# Swaps in a minibinder against a Chitinophaga sigma-70 factor

The target is RNA polymerase sigma-70 factor from Chitinophaga.

Target sequence: MQETPFSLEQFELLFKEHFKQLALLAYSVVKDKDVAKDIVQEFFVKFWETQHTIQLRGAFDSYAARAVKNRSLNYLASQEVKDRHQQLFAAMTPDDPDMDHADREQFYQRLSHAIDCMPEQRRRVFLMSAADNMKYADIARELNISVNTVKFHIKAAYVFLRNESFVPLWACITWALQSFF

Starting binder: SSPKMRAIDREADFSAEAAQQLLDLIKALAKKTDEGSKQRMRAFKIILLYLLDEKIKELKADSAAASGKDKAKIEKYIKDFQGMRAETEAVN

A model of the two together, with the target as the first chain:
């Protein structure tokens, strides 16, 4: 039976005994060895910080495997959101040979932040339309909402992005026309 | 540059960023005087020293299989991670 809280000596043994197995588990999900190692690192950092408040119901192996698997799945979900933002950024930012690399990166970061600041339902509807190129009827069906509700969220998203000066006027007009027809 | 070398560059950048974030936390904890913060610092040093040793070992294998400019760049990464390891070990 494992005793908590662990001493530093017990923690070191636990970490060294389990790290590689947990990293392989994370790798099976994320398919990137350095990301997998980082996920396991973050798990052990958090485990040390919270061990006095955790009541293990079974062996450490089972607890750690679930936690690492969940962290790995969360990473994939956040990476999917990041990929959708980059796809949208490419669509919104025509090639401009006069824009330097720092200006492009700053624009991307501002756009990504603004999208993340949208209410969850609005953000999801916007990305399904703008990044995934889904038709409004298909979005409505998938989310079990009316097409009018989809149109409302799309319009609100474009108004917000226009007000934040992320989207040139021509892009807002193009998206509005696609959205209403 | 080759696909393998581009992967090494990306992985080194990722690992250096992750290592630096944990090292910064270790340094911040070292400035505190309570025993809880000292124990956290020591636990995080255990994690970081192990991961730095594993990354250095990996890069040394990559360097042995490389030549020319690629080998020189990998050797620079090794030196950088060895520096971080020494810095981590020195934190009290």
């Amino acid at each position: 039976m494992q005793e908590t809280p662990f001493s530093l000596e017990q923690f070191e043994l636990l970490f060294k005994e389990h790290f590689k197995q947990l990293a392989l588990l994370a790798y099976s999900v994320v398919k990137d060895k350095d990301v997998a190692k980082d996920i396991v690192q973050e798990f052990f950092v958090k485990f040390w910080e919270t061990q006095h408040t955790i009541q293990l119901r079974g062996a450490f192996d089972s607890y750690a495997a679930r936690a690492v698997k969940n962290r790995s799945l969360n990473y994939l979900a956040s990476q999917e959101v990041k990929d959708r933002h980059q796809q949208l950024f490419a669509a919104m930012t025509p090639d401009d040979p006069d824009m330097d690399h720092a200006d492009r990166e700053q624009f991307y970061q501002r756009l990504s932040h603004a999208i993340d600041c949208m209410p969850e339902q609005r953000r999801r509807v916007f990305l399904m339309s703008a990044a995934d190129n889904m038709k409004y009827a298909d979005i409505a069906r998938e989310l079990n909402i009316s097409v009018n509700t989809v149109k409302f969220h799309i319009k609100a998203a474009y108004v917000f992005l226009r007000n934040e000066s992320f989207v040139p006027l021509w892009a807002c007009i193009t998206w509005a026309l696609q959205s209403f027809f | 540059s080759s696909p393998k070398m581009r992967a090494i560059d990306r992985e080194a950048d990722f690992s250096a960023e992750a290592a630096q974030q944990l090292l910064d936390l270790i340094k911040a904890l070292a400035k505190k005087t309570d025993e809880g913060s000292k124990q956290r610092m020591r636990a995080f040093k255990i994690i970081l020293l192990y991961l730095l040793d594993e990354k250095i070992k990996e890069l040394k294998a990559d360097s042995a299989a490389a030549s020319g400019k690629d080998k020189a760049k990998i050797e620079k990464y090794i030196k950088d991670f060895q520096g971080m390891r020494a810095e981590t070990e020195a934190v009290n």

Every structure and outcome here is computed by a model, not measured in an assay.

## S15H, I46Y and E58W

With S15H, I46Y and E58W, the binder is far less likely to bind, by the model. In the starting design, S15 hydrogen-bonds to target D34, I46 rests against target L8 and E12, and E58 pairs with target K33 and K37. The variant cannot be placed reliably, and no single swap can be blamed.

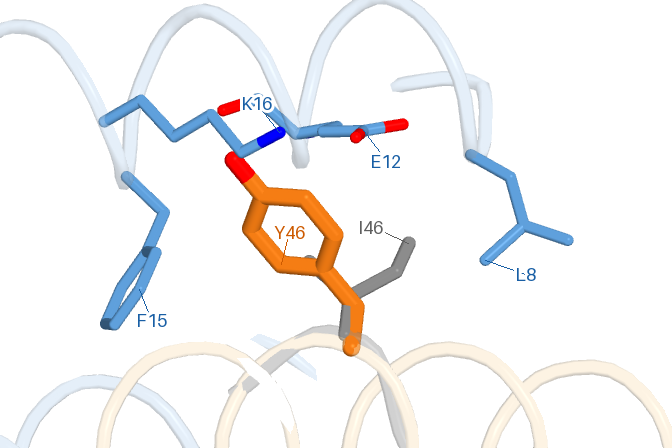
I46Y laid onto the parent's pose, with the old side chain gray, the new one orange and target L8, E12, F15 and K16 blue. Dashes in these pictures mark polar contacts in a single prediction; the description keeps to bonds found in a majority of the models.

## L51E

Predicted affinity falls sharply with L51E. The parent's leucine lies against target F19 and Q41, while the variant has no dependable pose. Burying a charge beside an aromatic ring probably costs too much.

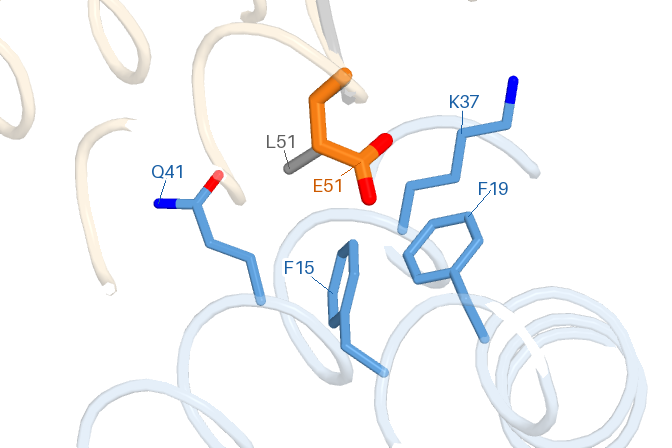
L51E laid onto the parent's pose, near target F15, F19, K37 and Q41.

## A18K

A18K makes the modelled interaction much stronger. Alanine only grazes target D38 and Q41, whereas lysine lies along D38 and forms a salt bridge with it. Both reach and positive charge seem to suit this acidic spot. This variant becomes the parent.

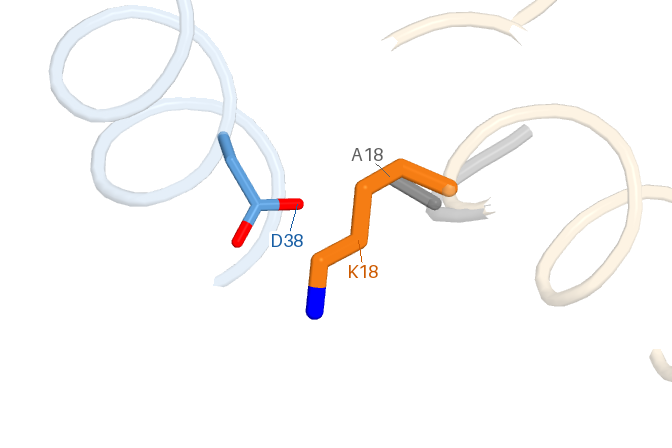
A18K beside target D38.

## F14V

F14V is expected to hurt badly. The phenylalanine covers target D34, V35 and D38, but valine reaches only D34. Binder S15 also loses its hydrogen bond, and binder L22 and I47 come off target Q41, although binder E54 gains a salt bridge to target K20. The ring may help seat the whole first helix.

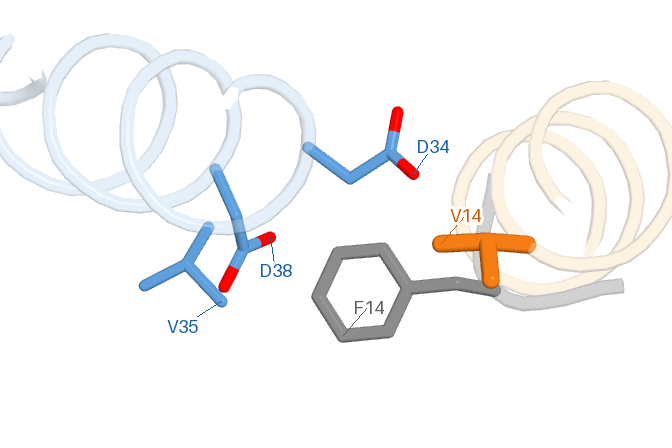
F14V with target D34, V35 and D38.

## E11G

Predicted affinity rises with E11G. The glutamate pairs with target K33 but also presses against the like-charged target D34, which glycine hardly touches. Relieving that repulsion plausibly outweighs losing both the K33 pair and the bridge from binder K18 to target D38. E11G is carried forward alongside A18K.

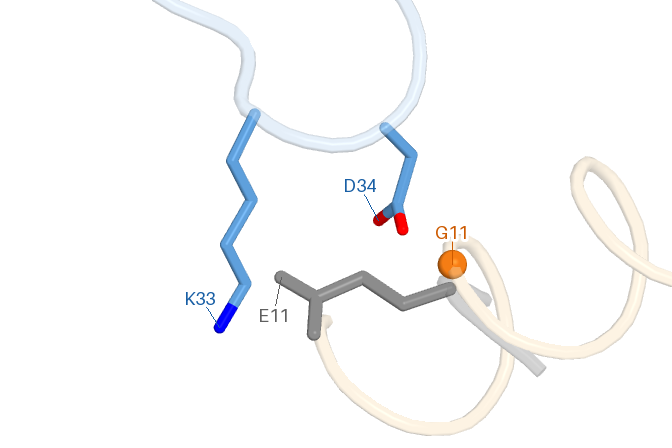
E11G next to target K33 and D34.

## F14Y

F14Y leaves the modelled interaction about where it was. Tyrosine keeps the contacts with target D34, V35 and D38 and adds a hydrogen bond to D38. Taken with the valine result, this suggests that the ring's coverage matters more than the hydroxyl. The parent keeps F14.

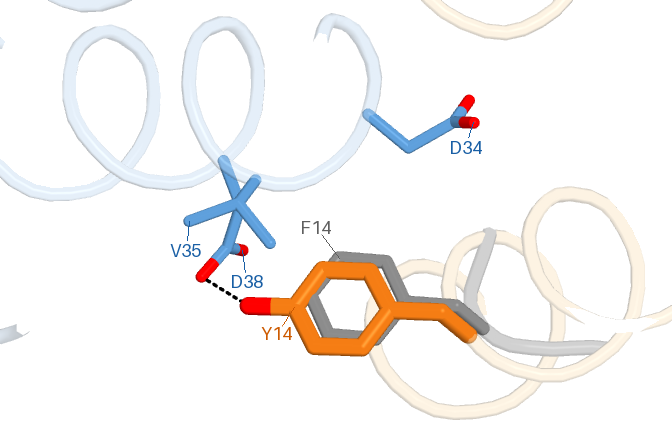
F14Y against target D34, V35 and D38.

## F44L

Predicted affinity holds steady with F44L. Binder F44 touches target V45, W48 and E49, and leucine retains only V45. Elsewhere, binder K18 regains its salt bridge and binder I46 replaces Q39 against target L8, which may compensate. The swap is not kept.

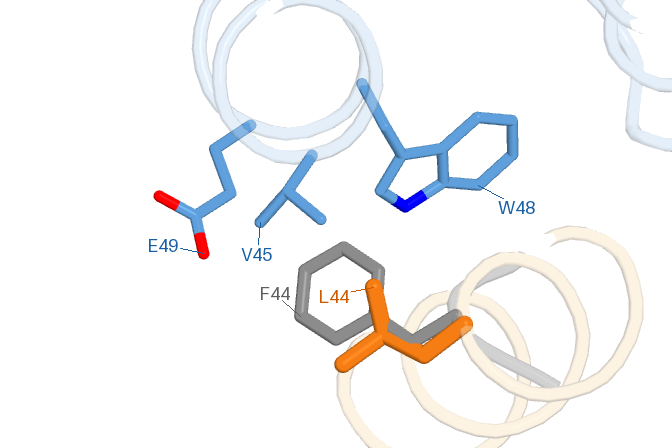
Binder swap F44L with target V45, W48 and E49.

## K18H, L22N and I46R

Together, K18H, L22N and I46R make the modelled interaction much weaker. Histidine still meets target D38, but asparagine nearly loses target Q41. Arginine gains a salt bridge to target E12, while its neighbour I47 loses target F44 and V45. Lost packing may outweigh the new charge pair, though the three effects cannot be separated.

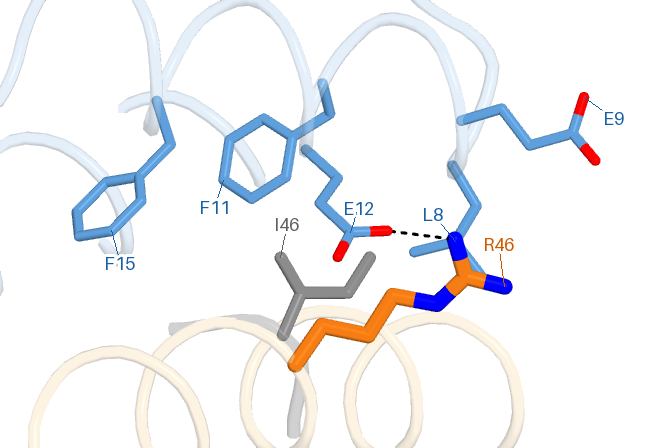
I46R among target L8, E9, F11, E12 and F15.

## G11L

The G11L variant is far less likely to bind, by the model. Glycine just brushes target D34, and with leucine no reliable pose emerges. Perhaps a branched, greasy side chain fits poorly among these charges, where the original glutamate could at least form a salt bridge.

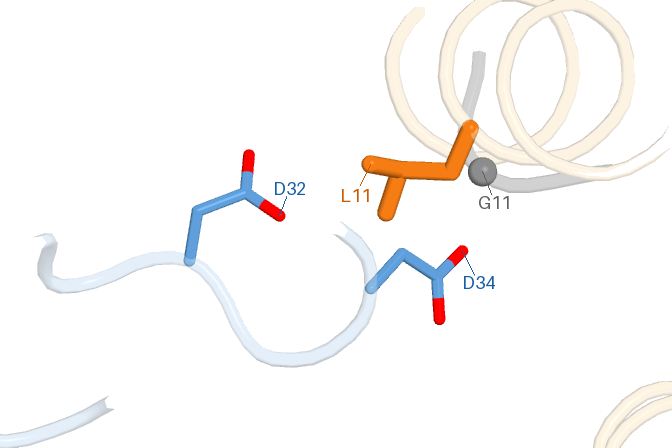
G11L near target D32 and D34.

## A43I

A43I lowers predicted affinity steeply. Alanine nestles against target F11 and W48, and isoleucine keeps both while adding target L8. However, binder Q39 loses L8, and binder R40 and F44 lose W48. The extra bulk probably wedges its neighbours away from the target.

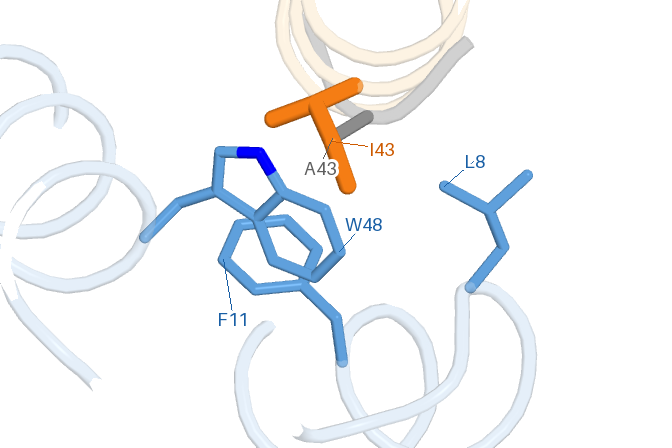
A43I with target L8, F11 and W48.

## Q39K

Q39K is expected to make little difference. Glutamine leans on target L8, while lysine only skims target L8 and W48, so that contact appears dispensable. The parent is unchanged.

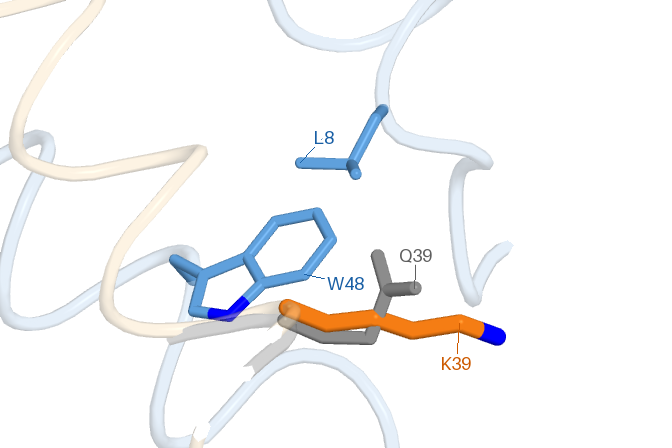
Q39K beside target L8 and W48.

## F14K, A43M and I46Y

Combining F14K, A43M and I46Y is expected to hurt a great deal. Lysine gives up the ring's packing on target D34, V35 and D38. Methionine stays on target F11 and W48, and tyrosine adds target F15 to the existing E12 contact. Binder S15 and L22 lose contacts as they do with F14V, which makes the missing ring a suspect, but bulk at position 43 or 46 could contribute.

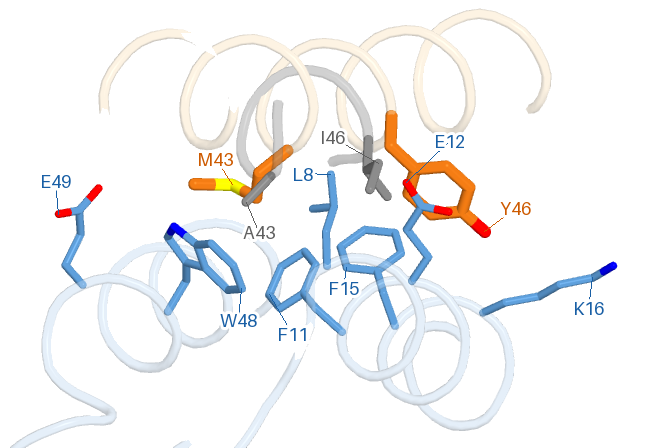
A43M and I46Y with target residues including F11, E12, F15 and W48.

## Q39I, I46F and Y50R

The modelled interaction gets far weaker with Q39I, I46F and Y50R. In the parent, Q39 touches target L8, I46 touches target E12, and Y50 lies across target F15, K16 and F19. Arginine may suit that largely aromatic patch poorly, but without a trustworthy pose the cause stays open.

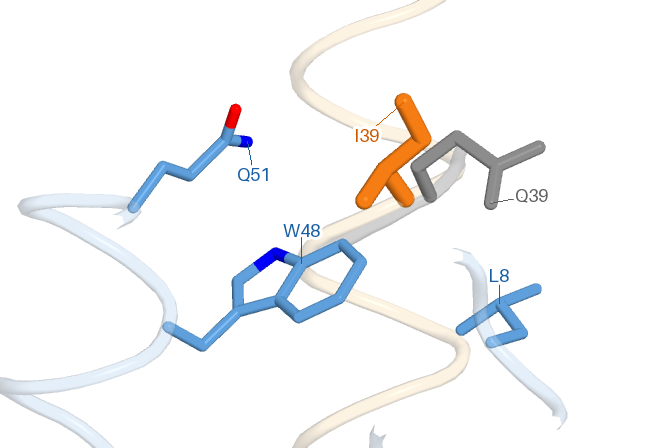
Q39I laid onto the parent's pose, near target L8, W48 and Q51.

## A19R, L25K and R40T

The variant carrying A19R, L25K and R40T is more likely to bind, by the model. Neither A19 nor L25 touches the target consistently in the parent. Now R19 forms a salt bridge with target D38 and a hydrogen bond to target Q41, and K25 just reaches target E42.

Threonine gives up the old arginine's bridge to target E49 but stays against target W48 and hydrogen-bonds to it, while binder F44 leaves W48. The new polar contacts plausibly explain the gain, though no swap is tested alone. All three join the parent.

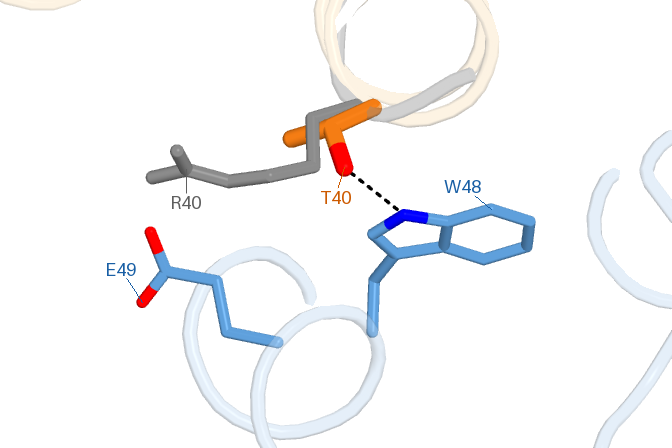
R40T with target W48 and E49.

## K76G

Predicted affinity barely moves with K76G. This position on the binder's third helix makes no lasting target contact with either residue, which likely explains the indifference. K76 stays.

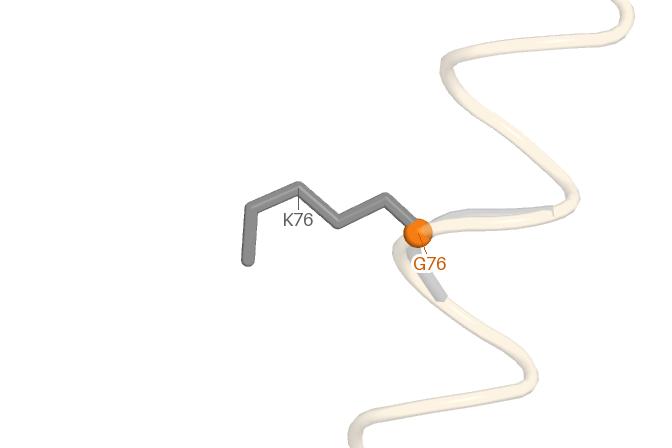
K76G, with no target residue close enough to draw.

## Q39I

On its own, Q39I is expected neither to help nor to hurt. The side chain trades target L8 for target W48, and binder F44 returns to W48. This points to I46F, Y50R or both as the trouble in the earlier triple, although the parent has since changed. The swap is not carried forward.

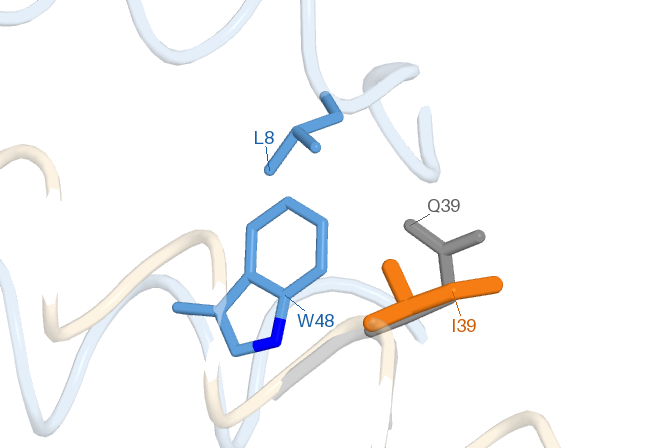
Q39I near target L8 and W48.

## K55R

With K55R, the modelled interaction is essentially unchanged. Either residue forms a salt bridge with target D34, so the two positive side chains seem interchangeable here. The parent retains lysine.

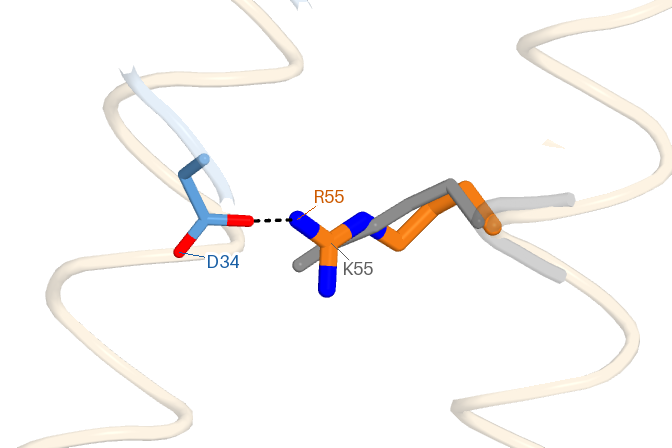
K55R beside target D34.

## The final design: E11G, A18K, A19R, L25K and R40T

The best design overall carries these five swaps, and its predicted affinity is far above that of the start.

Final binder: SSPKMRAIDRGADFSAEKRQQLLDKIKALAKKTDEGSKQTMRAFKIILLYLLDEKIKELKADSAAASGKDKAKIEKYIKDFQGMRAETEAVN

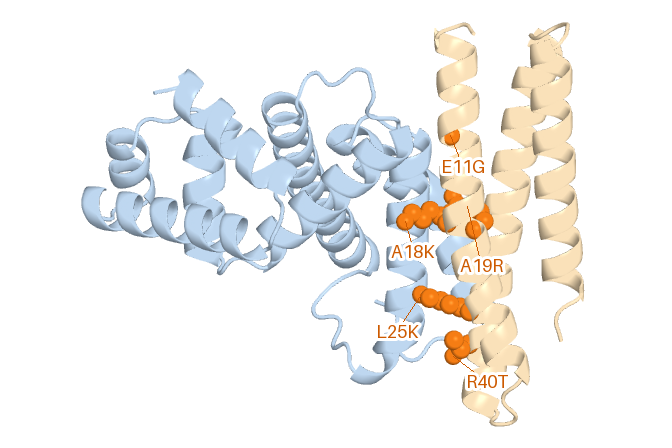
The final complex, with the target pale blue, the binder pale orange and side chains that differ from the start as orange spheres.

## What this target wants from a binder

On the binder's first helix, the predictions favor an aromatic ring at 14, either phenylalanine or tyrosine, spread over target D34, V35 and D38. They also favor long, positive side chains near target D38: lysine at 18 and, on evidence from a combined variant only, arginine at 19. At 11, next to target D34, glycine fares best of the residues tried.

On the second helix, they favor a small residue at 43 against target F11 and W48, and a hydrophobic one at 51 against target F19. Binder I47 and Y50 cover much of the target's aromatic surface and, along with I46 and L22, look worth keeping, though none is swapped alone. Binder K55 and E58 supply opposite charges for target D34 and for target K33 and K37, respectively. Binder positions 39, 44, 55 and 76 tolerate the single swaps tried.

The predictions argue against removing the ring at 14, adding bulk at 43, placing an acid at 51 or putting leucine at 11. They also discourage gaining one contact at the expense of the packing around it.